The target is a DUF2442 domain-containing protein from Comamonadaceae.

Target sequence: MTAGQSTITAVTALADGVLQLTFADGETVRVDVKPIIGRHPTLRELADPAVFSRAAVGEWGGTVTWGADALELAADNLRARAAQ

Starting nanobody, numbered sequentially along the chain: QVQLQESGGGLVQAGGSLRLSCAASGSISSIKDMGWYRQAPGKQRELVAHSTSDGRTYYADSVKGRFTISRDNAKNTVYLQMNSLKPEDTAVYYCNALVPIRPGRNEDYWGQGTQVTVSS

The predicted pose of the binder on its target:
Amino acid sequence: MTAGQSTITAVTALADGVLQLTFADGETVRVDVKPIIGRHPTLRELADPAVFSRAAVGEWGGTVTWGADALELAADNLRARAAQ
Amino acid sequence: QVQLQESGGGLVQAGGSLRLSCAASGSISSIKDMGWYRQAPGKQRELVAHSTSDGRTYYADSVKGRFTISRDNAKNTVYLQMNSLKPEDTAVYYCNALVPIRPGRNEDYWGQGTQVTVSS
Repeated sequence: MTAGQSTITAVTALADGVLQLTFADGETVRVDVKPIIGRHPTLRELADPAVFSRAAVGEWGGTVTWGADALELAADNLRARAAQ
Repeated sequence: QVQLQESGGGLVQAGGSLRLSCAASGSISSIKDMGWYRQAPGKQRELVAHSTSDGRTYYADSVKGRFTISRDNAKNTVYLQMNSLKPEDTAVYYCNALVPIRPGRNEDYWGQGTQVTVSS
């Protein structure tokens, strides 16, 4: 129900697997996604900074994506992780 | 949308066995990478067992030979068979999975945890 409240308007890939996200309500957060990348061998390409740096706002601002078919992380999950 | 639900925890005497299940629900076709983690009070959450999408498994040294991870892809369910349980295995056990929500797009999910208590 509240997924639309976590609409991403900007993403920046920072060093060491950190994303800086700006949401439609103006909030900006940083979230460390190294643990996600480390848990899943399927995501191992994201450990390469050249790949990670391609982070972009996905469809309708609902995700962060690293290319057409690589990985998406849901905006509301990223926002919840940052609050911890 | 997608939820992971652990079950099978409980109280058991040392030397006993438990089988944990982690069922994925929602509009999903499979579970890719999956792991079981545990957290005892005052401790960091630690990896117990991991199953990769390409069929490899990994176990923490403290559980090798006693725990077995397995999966039932038809039911989108992952299991942890825990044998020869020790009081040191007492913890909340969490499943974690990388789940495809559509082709080429995967998300990381955690379950809510299930308590395992091993009495001496």

All structures and effects on binding described here come from computed models of the complex, not from measurements.

## Design 1: Asp33Asn

Binder Asp33, in CDR1, rests against the target's His40 and Pro41 and hydrogen-bonds to Thr42, including its backbone. With Asp33Asn, predicted affinity is lower than for the starting nanobody, which remains the baseline. The model cannot place the variant reliably. Asparagine keeps the shape but loses the charge and turns an acceptor oxygen into a donor group, which suggests that this target loop prefers a carboxylate.

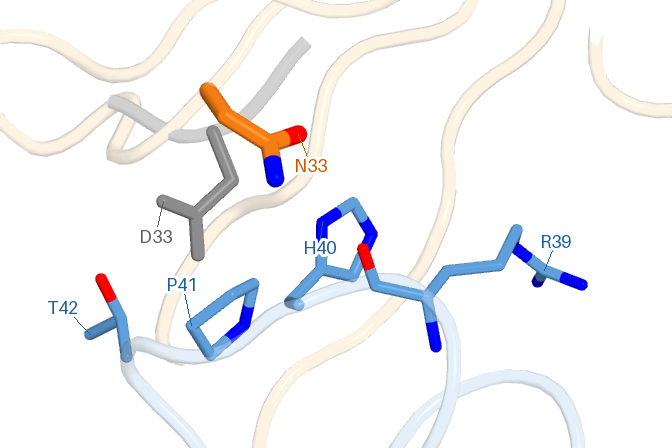
Asp33Asn laid onto the baseline pose near target Arg39, His40, Pro41 and Thr42, with the old side chain gray, the new one orange and target residues blue. The close-ups each come from a single predicted structure, whose polar contacts are dashed; only those that persist from model to model count as bonds in the text.

## Design 2: Ser53Asp/Gly104Tyr

In CDR2, Ser53 hydrogen-bonds to target Thr42, while Gly104 in CDR3 just grazes target Asp69, Ala70 and Leu71. Together the substitutions give lower predicted affinity, and neither is kept. No dependable binding arrangement emerges. A ring may be too bulky in place of glycine, or aspartate may pair poorly with Thr42; this design cannot separate the two.

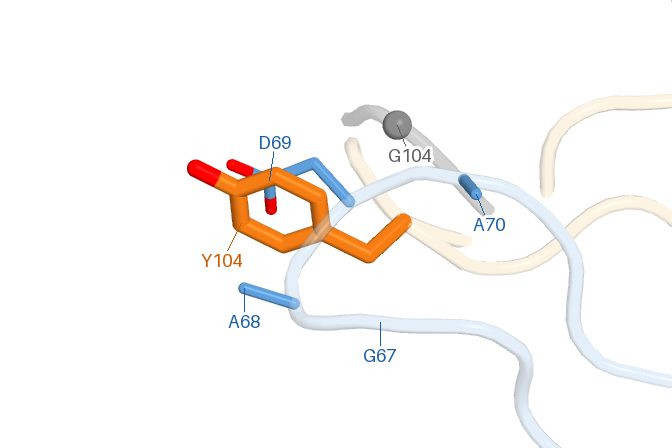
Gly104Tyr overlaid on the baseline pose beside target Gly67, Ala68, Asp69 and Ala70.

## Design 3: Ser53Gly

This substitution removes the binder hydroxyl that bonds to target Thr42. Predicted affinity is essentially unchanged, and the baseline stays. Gly53 makes no lasting contact, and elsewhere binder Glu107 loses its contact with target Ala74. The serine's bond seems dispensable, perhaps because binder Asp33 also engages Thr42.

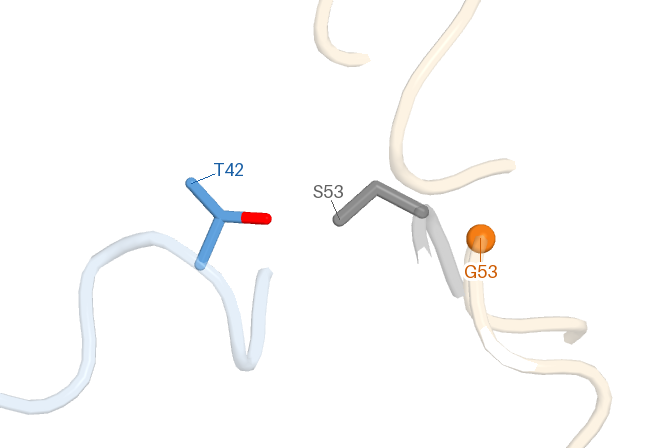
Ser53Gly beside target Thr42.

## Design 4: Leu98Phe/Gly104Ser

Leu98, in CDR3, nestles against the target's His40, Thr42 and Leu43, whereas Gly104 only skims the stretch from Asp69 to Leu71. The pair lowers predicted affinity and is set aside. The modelled complex is too uncertain to show new contacts. A rigid ring crowding the leucine's site is plausible, although the serine could also contribute.

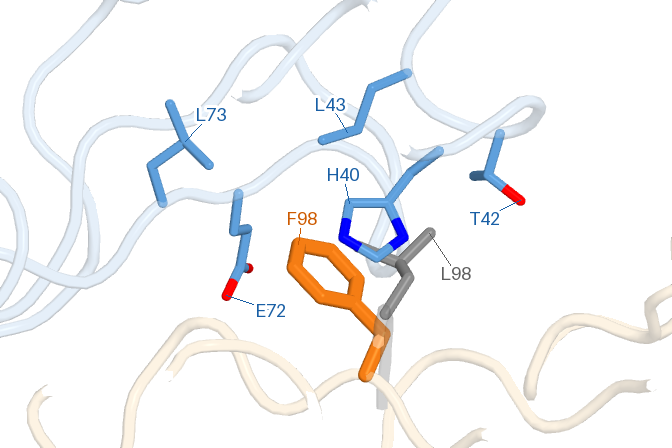
Leu98Phe with target His40, Thr42, Leu43, Glu72 and Leu73.

## Design 5: Glu107Tyr

Glu107, further along CDR3, lies against target Ala74. Predicted affinity is much higher with tyrosine here, and this design becomes the baseline.

Tyr107 keeps the Ala74 contact, extends over the target's helical Asp76 and Asn77, and hydrogen-bonds to Asp76. The likely benefit is twofold: a negative charge disappears from beside an acidic residue, and a broad ring with a hydrogen-bond donor takes its place. The surrounding loop adjusts too. Binder Arg102 and Arg105 give up their salt bridges to target Glu72, and Arg105 moves against Gly62, Thr63 and Ala74. Those salt bridges are evidently not required for a favorable prediction.

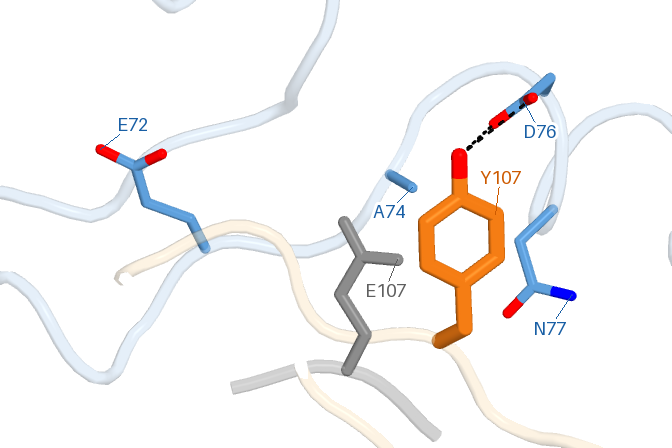
Glu107Tyr with target Glu72, Ala74, Asp76 and Asn77.

## Design 6: Leu98Gln

Here a polar amide replaces the binder leucine that meets target His40, Thr42 and Leu43. The result is much lower predicted affinity, so leucine stays. The variant has no trustworthy modelled position. Glutamine would probably have to shed water in a partly nonpolar site without finding good hydrogen-bond partners in return.

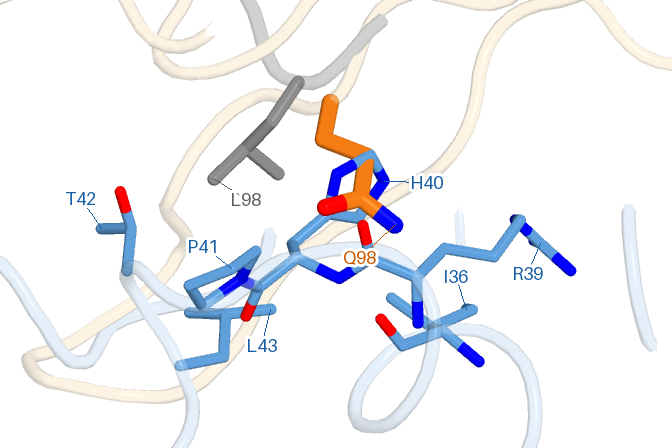
Leu98Gln superimposed on the baseline pose near target Ile36 and Arg39 through Leu43.

## Design 7: Leu98Val

Valine offers a smaller nonpolar side chain to the same target patch of His40, Thr42 and Leu43. Predicted affinity is far lower than the baseline's, and the substitution is dropped. The binding mode is again unresolved. Valine is shorter and branches next to the backbone, so it may fail to fill the space. Taken with glutamine, this suggests that the site needs both nonpolar character and the right shape.

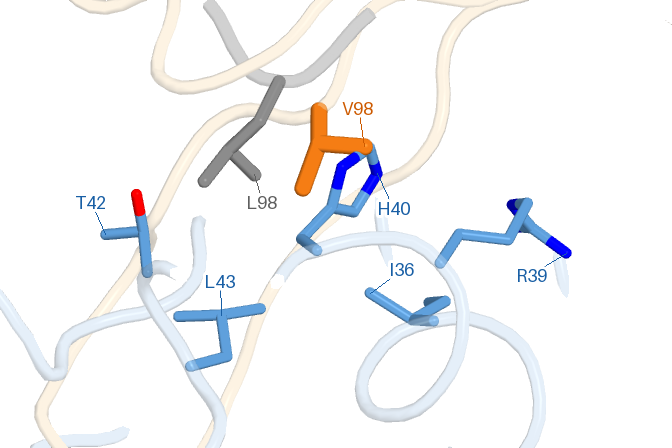
Leu98Val placed on the baseline pose near target Ile36, Arg39, His40, Thr42 and Leu43.

## Design 8: Asp33Ser

Serine puts a short hydroxyl where binder Asp33 touches target His40 and Pro41 and bonds to Thr42. This design has much lower predicted affinity and is not kept. Its placement on the target is unreliable. Serine and asparagine can both form hydrogen bonds, yet neither stands in for aspartate, pointing to the charged acceptor as the useful feature.

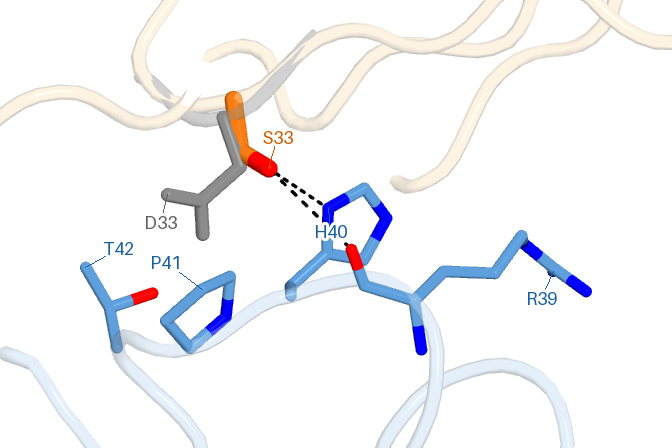
Asp33Ser with target Arg39, His40, Pro41 and Thr42.

## Design 9: Ala97Leu/Arg105Thr

Binder Ala97 has only marginal contact with target His40, while Arg105 lies across Gly62, Thr63 and Ala74. Predicted affinity is lower for the pair, leaving the baseline in place. Leu97 still only brushes His40, and Thr105 keeps Thr63 and Ala74 but misses Gly62. Losing arginine's reach and charge near acidic target residues may matter, or the larger leucine may disturb the base of CDR3.

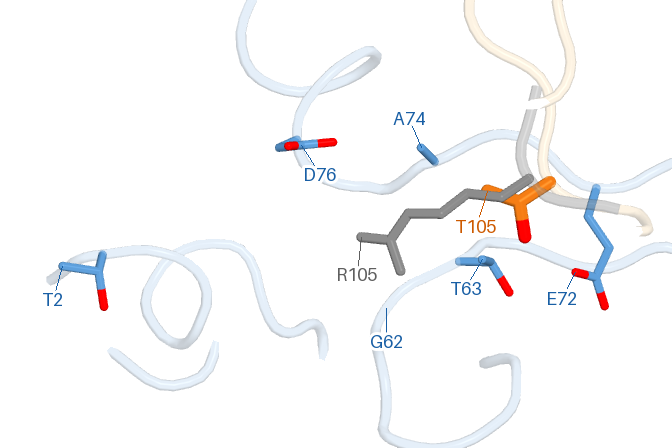
Arg105Thr with target Thr2, Gly62, Thr63, Glu72, Ala74 and Asp76.

## Design 10: Leu98Phe/Tyr107Trp

Both binder side chains grow: Leu98 against target His40, Thr42 and Leu43, and Tyr107 against Ala74, Asp76 and Asn77. Predicted affinity comes out much lower, and both substitutions are discarded. The model finds no convincing fit. Tryptophan lacks the hydroxyl that can bond to Asp76, but Leu98Phe also appeared in design 4, so the loss cannot be assigned to tryptophan.

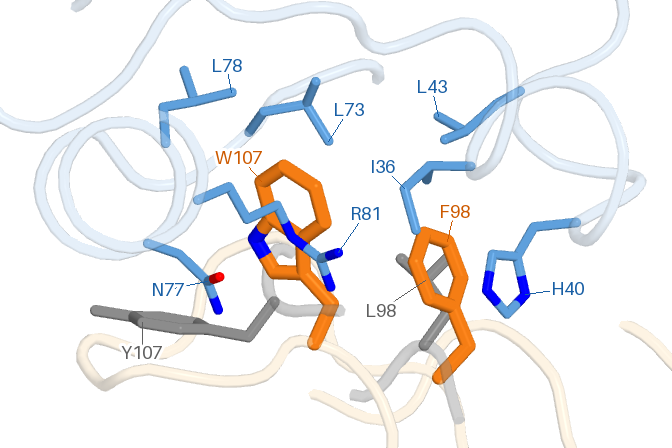
Leu98Phe/Tyr107Trp with target Ile36, His40, Leu43, Leu73, Asn77, Leu78 and Arg81.

## Design 11: Asn106Arg

In the baseline, CDR3 residue Asn106 hydrogen-bonds to the backbone of target Ala70 and Glu72, and its own backbone pairs with that of Ala74. Arginine makes predicted affinity much lower, so Asn106 is retained. The resulting complex is poorly defined. Although the target is acidic nearby, a long, charged side chain may be hard to accommodate where the two backbones approach so closely.

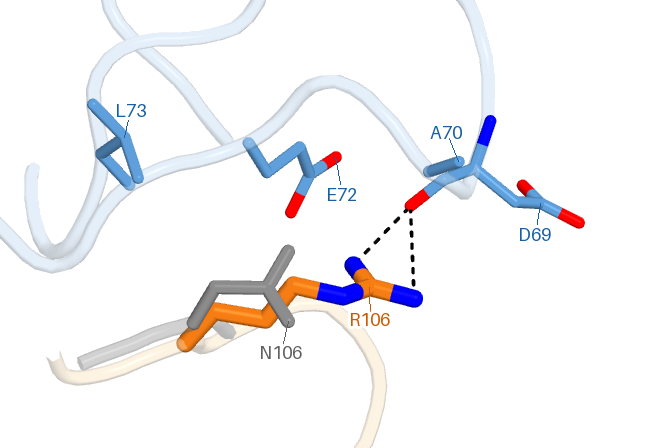
Asn106Arg with target Asp69, Ala70, Glu72 and Leu73.

## Design 12: Arg102Gly/Tyr107Glu

Binder Arg102 has no persistent target contact in the baseline, while Tyr107 covers Ala74, Asp76 and Asn77 and bonds to Asp76. Predicted affinity is far lower with these substitutions, and the baseline holds. No reliable pose is found. Restoring glutamate undoes the change from design 5, making it the likelier cause, though the glycine is not tested alone here.

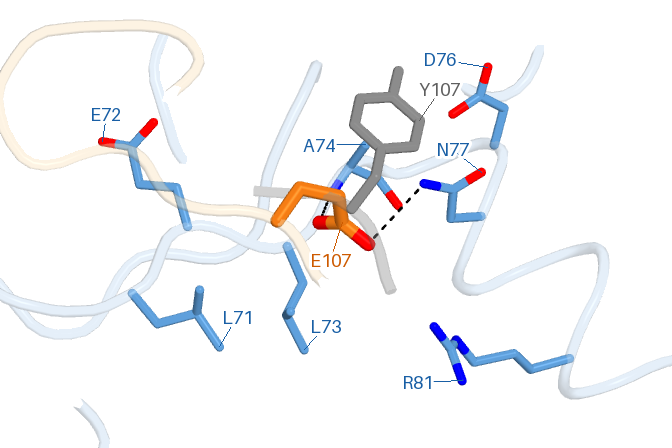
Tyr107Glu with target Leu71 through Ala74, Asp76, Asn77 and Arg81.

## Design 13: Asn106Phe

An aromatic ring replaces the binder amide at the position that bonds to the target backbone at Ala70, Glu72 and Ala74. Predicted affinity stays about level, and the baseline keeps asparagine.

Phe106 leans on target Thr42 and Leu43, and its backbone pairs with Glu72 and Ala74. Target Glu72 also gains a salt bridge from binder Arg102, a backbone bond from Gly104 and contact with Arg105. Meanwhile Arg105 leaves Gly62 and Ala74, and binder Asp108 loses a backbone bond to target Arg81. These exchanges appear to cancel. The amide is therefore replaceable, and size alone is unlikely to explain the arginine result.

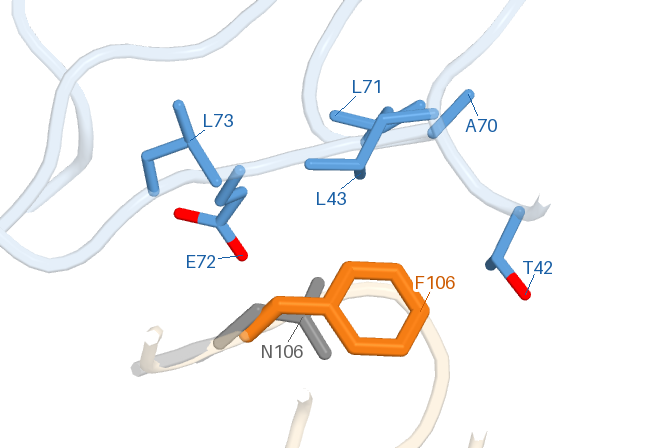
Asn106Phe with target Thr42, Leu43 and Ala70 through Leu73.

## Design 14: Asp33His/Ser53Phe

Binder Asp33 and Ser53 both hydrogen-bond to target Thr42, and Asp33 also touches His40 and Pro41. Putting rings at both positions gives much lower predicted affinity, and neither goes forward. The model cannot settle on a binding mode. Losing the carboxylate could be enough, given designs 1 and 8, but phenylalanine may add crowding.

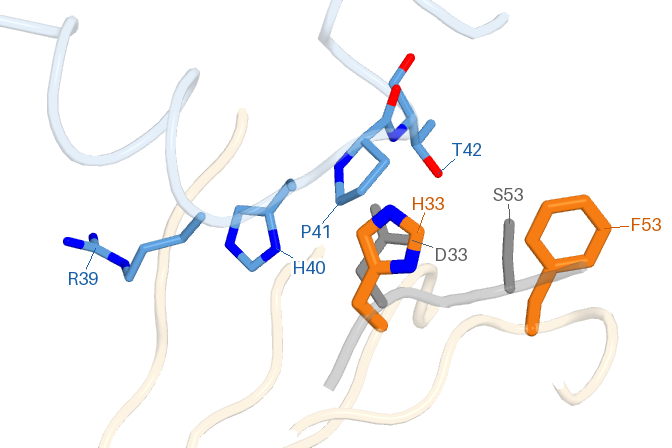
Asp33His/Ser53Phe laid onto the baseline pose near target Arg39, His40, Pro41 and Thr42.

## Design 15: Asn96Trp/Leu98Arg

At the base of CDR3, Asn96 hydrogen-bonds to target Arg39 and His40, and Leu98 sits against His40, Thr42 and Leu43. For this combination, predicted affinity is much lower, so the baseline is unchanged. New contacts cannot be read with confidence. Tryptophan may overfill a polar site, while arginine brings positive charge into a partly nonpolar one near Arg39; either could be responsible.

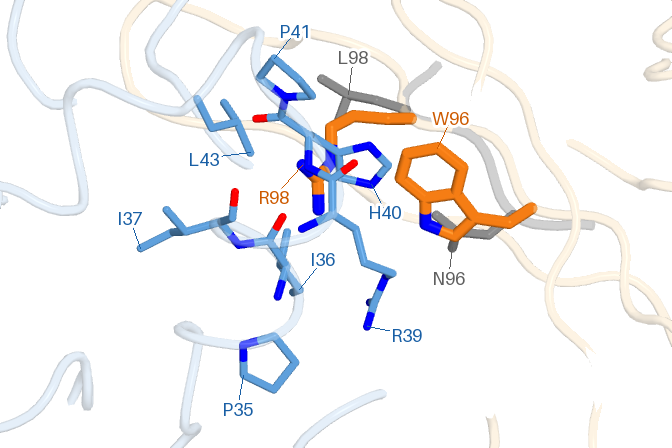
Asn96Trp/Leu98Arg overlaid on the baseline pose near target Pro35, Ile36, Ile37, Arg39, His40, Pro41 and Leu43.

## Design 16: Thr52Asp/Gly104Ser

Thr52, in CDR2, touches target Pro41, and Gly104 now lightly contacts Asp69 and Glu72. The pair yields higher predicted affinity and becomes the baseline. Asp52 and Ser104 keep the same partners, and binder Asp108 loses its backbone bond to target Arg81, so contacts do not explain the gain, and neither substitution can claim it alone. Serine's acceptability here does point toward Leu98Phe as the problem in design 4.

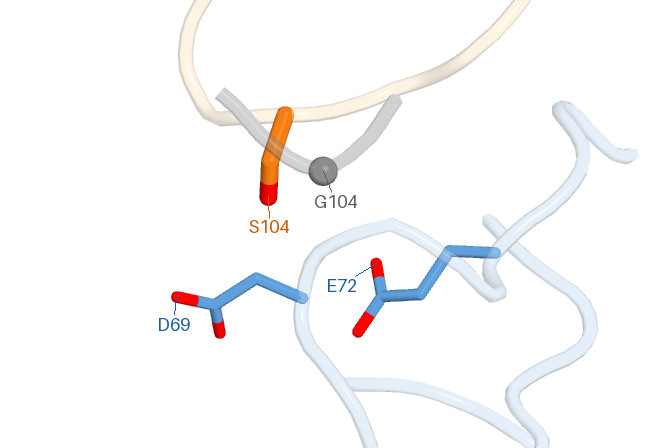
Gly104Ser beside target Asp69 and Glu72.

## Design 17: Arg102Gly

This substitution strips away a CDR3 side chain that has no steady partner on the target. Predicted affinity is higher, and Gly102 joins the baseline. The glycine also stays clear of the target, but binder Ser104 settles against target Asp69 while Arg105 loses Gly62. The effect is probably indirect, perhaps through an easier turn in the loop. It also strengthens the case against Tyr107Glu in design 12.

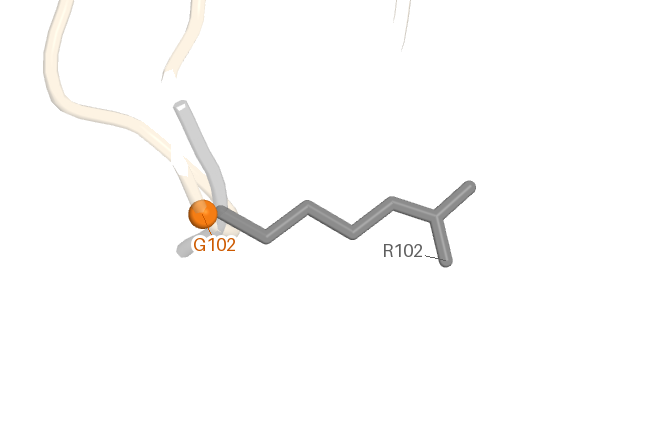
Arg102Gly, with no target residue close enough to be drawn.

## Design 18: Pro100Thr/Pro103Val

Neither of these CDR3 prolines makes sustained contact with the target. Replacing both leaves predicted affinity higher, and the pair is carried forward. Thr100 and Val103 likewise lack stable contacts, but binder Asn106 gains a backbone-to-backbone bond with target Glu72, while Ser104 leaves Asp69. Proline restricts backbone angles, so the freer loop may align better with the target strand. The individual contributions are unknown.

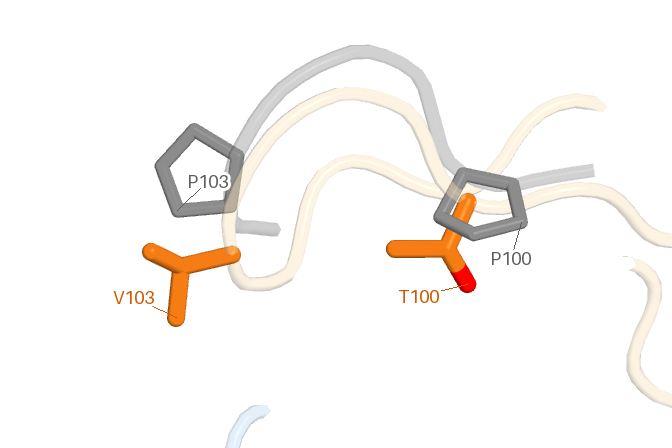
Pro100Thr/Pro103Val, with no target residue near enough to appear.

## What the predictions favor

Design 18 is the best overall, with a confidently modelled interface and much higher predicted affinity than the start. It carries Thr52Asp/Pro100Thr/Arg102Gly/Pro103Val/Gly104Ser/Glu107Tyr.

Final sequence: QVQLQESGGGLVQAGGSLRLSCAASGSISSIKDMGWYRQAPGKQRELVAHSDSDGRTYYADSVKGRFTISRDNAKNTVYLQMNSLKPEDTAVYYCNALVTIGVSRNYDYWGQGTQVTVSS

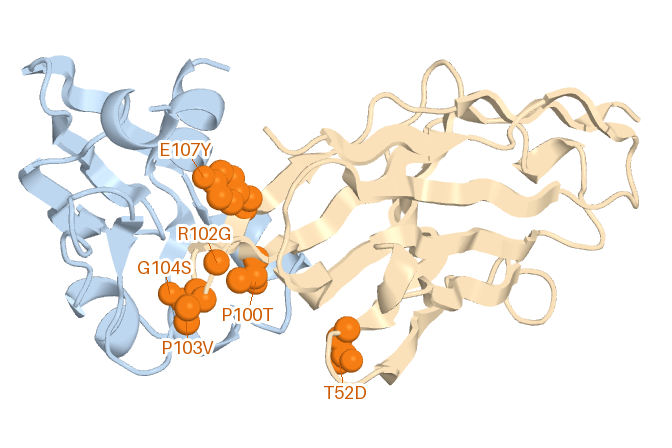
The whole final complex, with the target pale blue, the binder pale orange and side chains that differ from the start as orange spheres.

Around the target's Arg39 to Leu43 segment, the predictions favor a carboxylate at binder position 33 for Thr42 and a leucine at 98 against His40, Thr42 and Leu43. Every design that changes either has lower predicted affinity. Binder His50 and Asp52 flank target Pro41, His50 and Asn96 hydrogen-bond to Arg39, and framework Tyr37 and Trp110 lie against that arginine. Binder Asp108 forms salt bridges with target Arg39 and Arg81, bonds to His40 and Asn77, and touches Ile36. An acid suits that site chemically, though positions 37, 50, 108 and 110 are never varied.

Along the target's Glu72 to Asn77 stretch, the models favor tyrosine at binder position 107, covering Ala74 and bonding to Asp76, and backbone pairing from position 106, where asparagine or phenylalanine serves. Binder Ser104 bonds to Glu72, and Arg105 rests on Thr63. The nearby turn appears to benefit from glycine at 102 and from replacing its prolines, even without direct contact.

The predictions argue against losing the acid at 33, changing the size or polarity of Leu98, placing arginine at 106, or presenting glutamate at 107 beside the target's Asp76.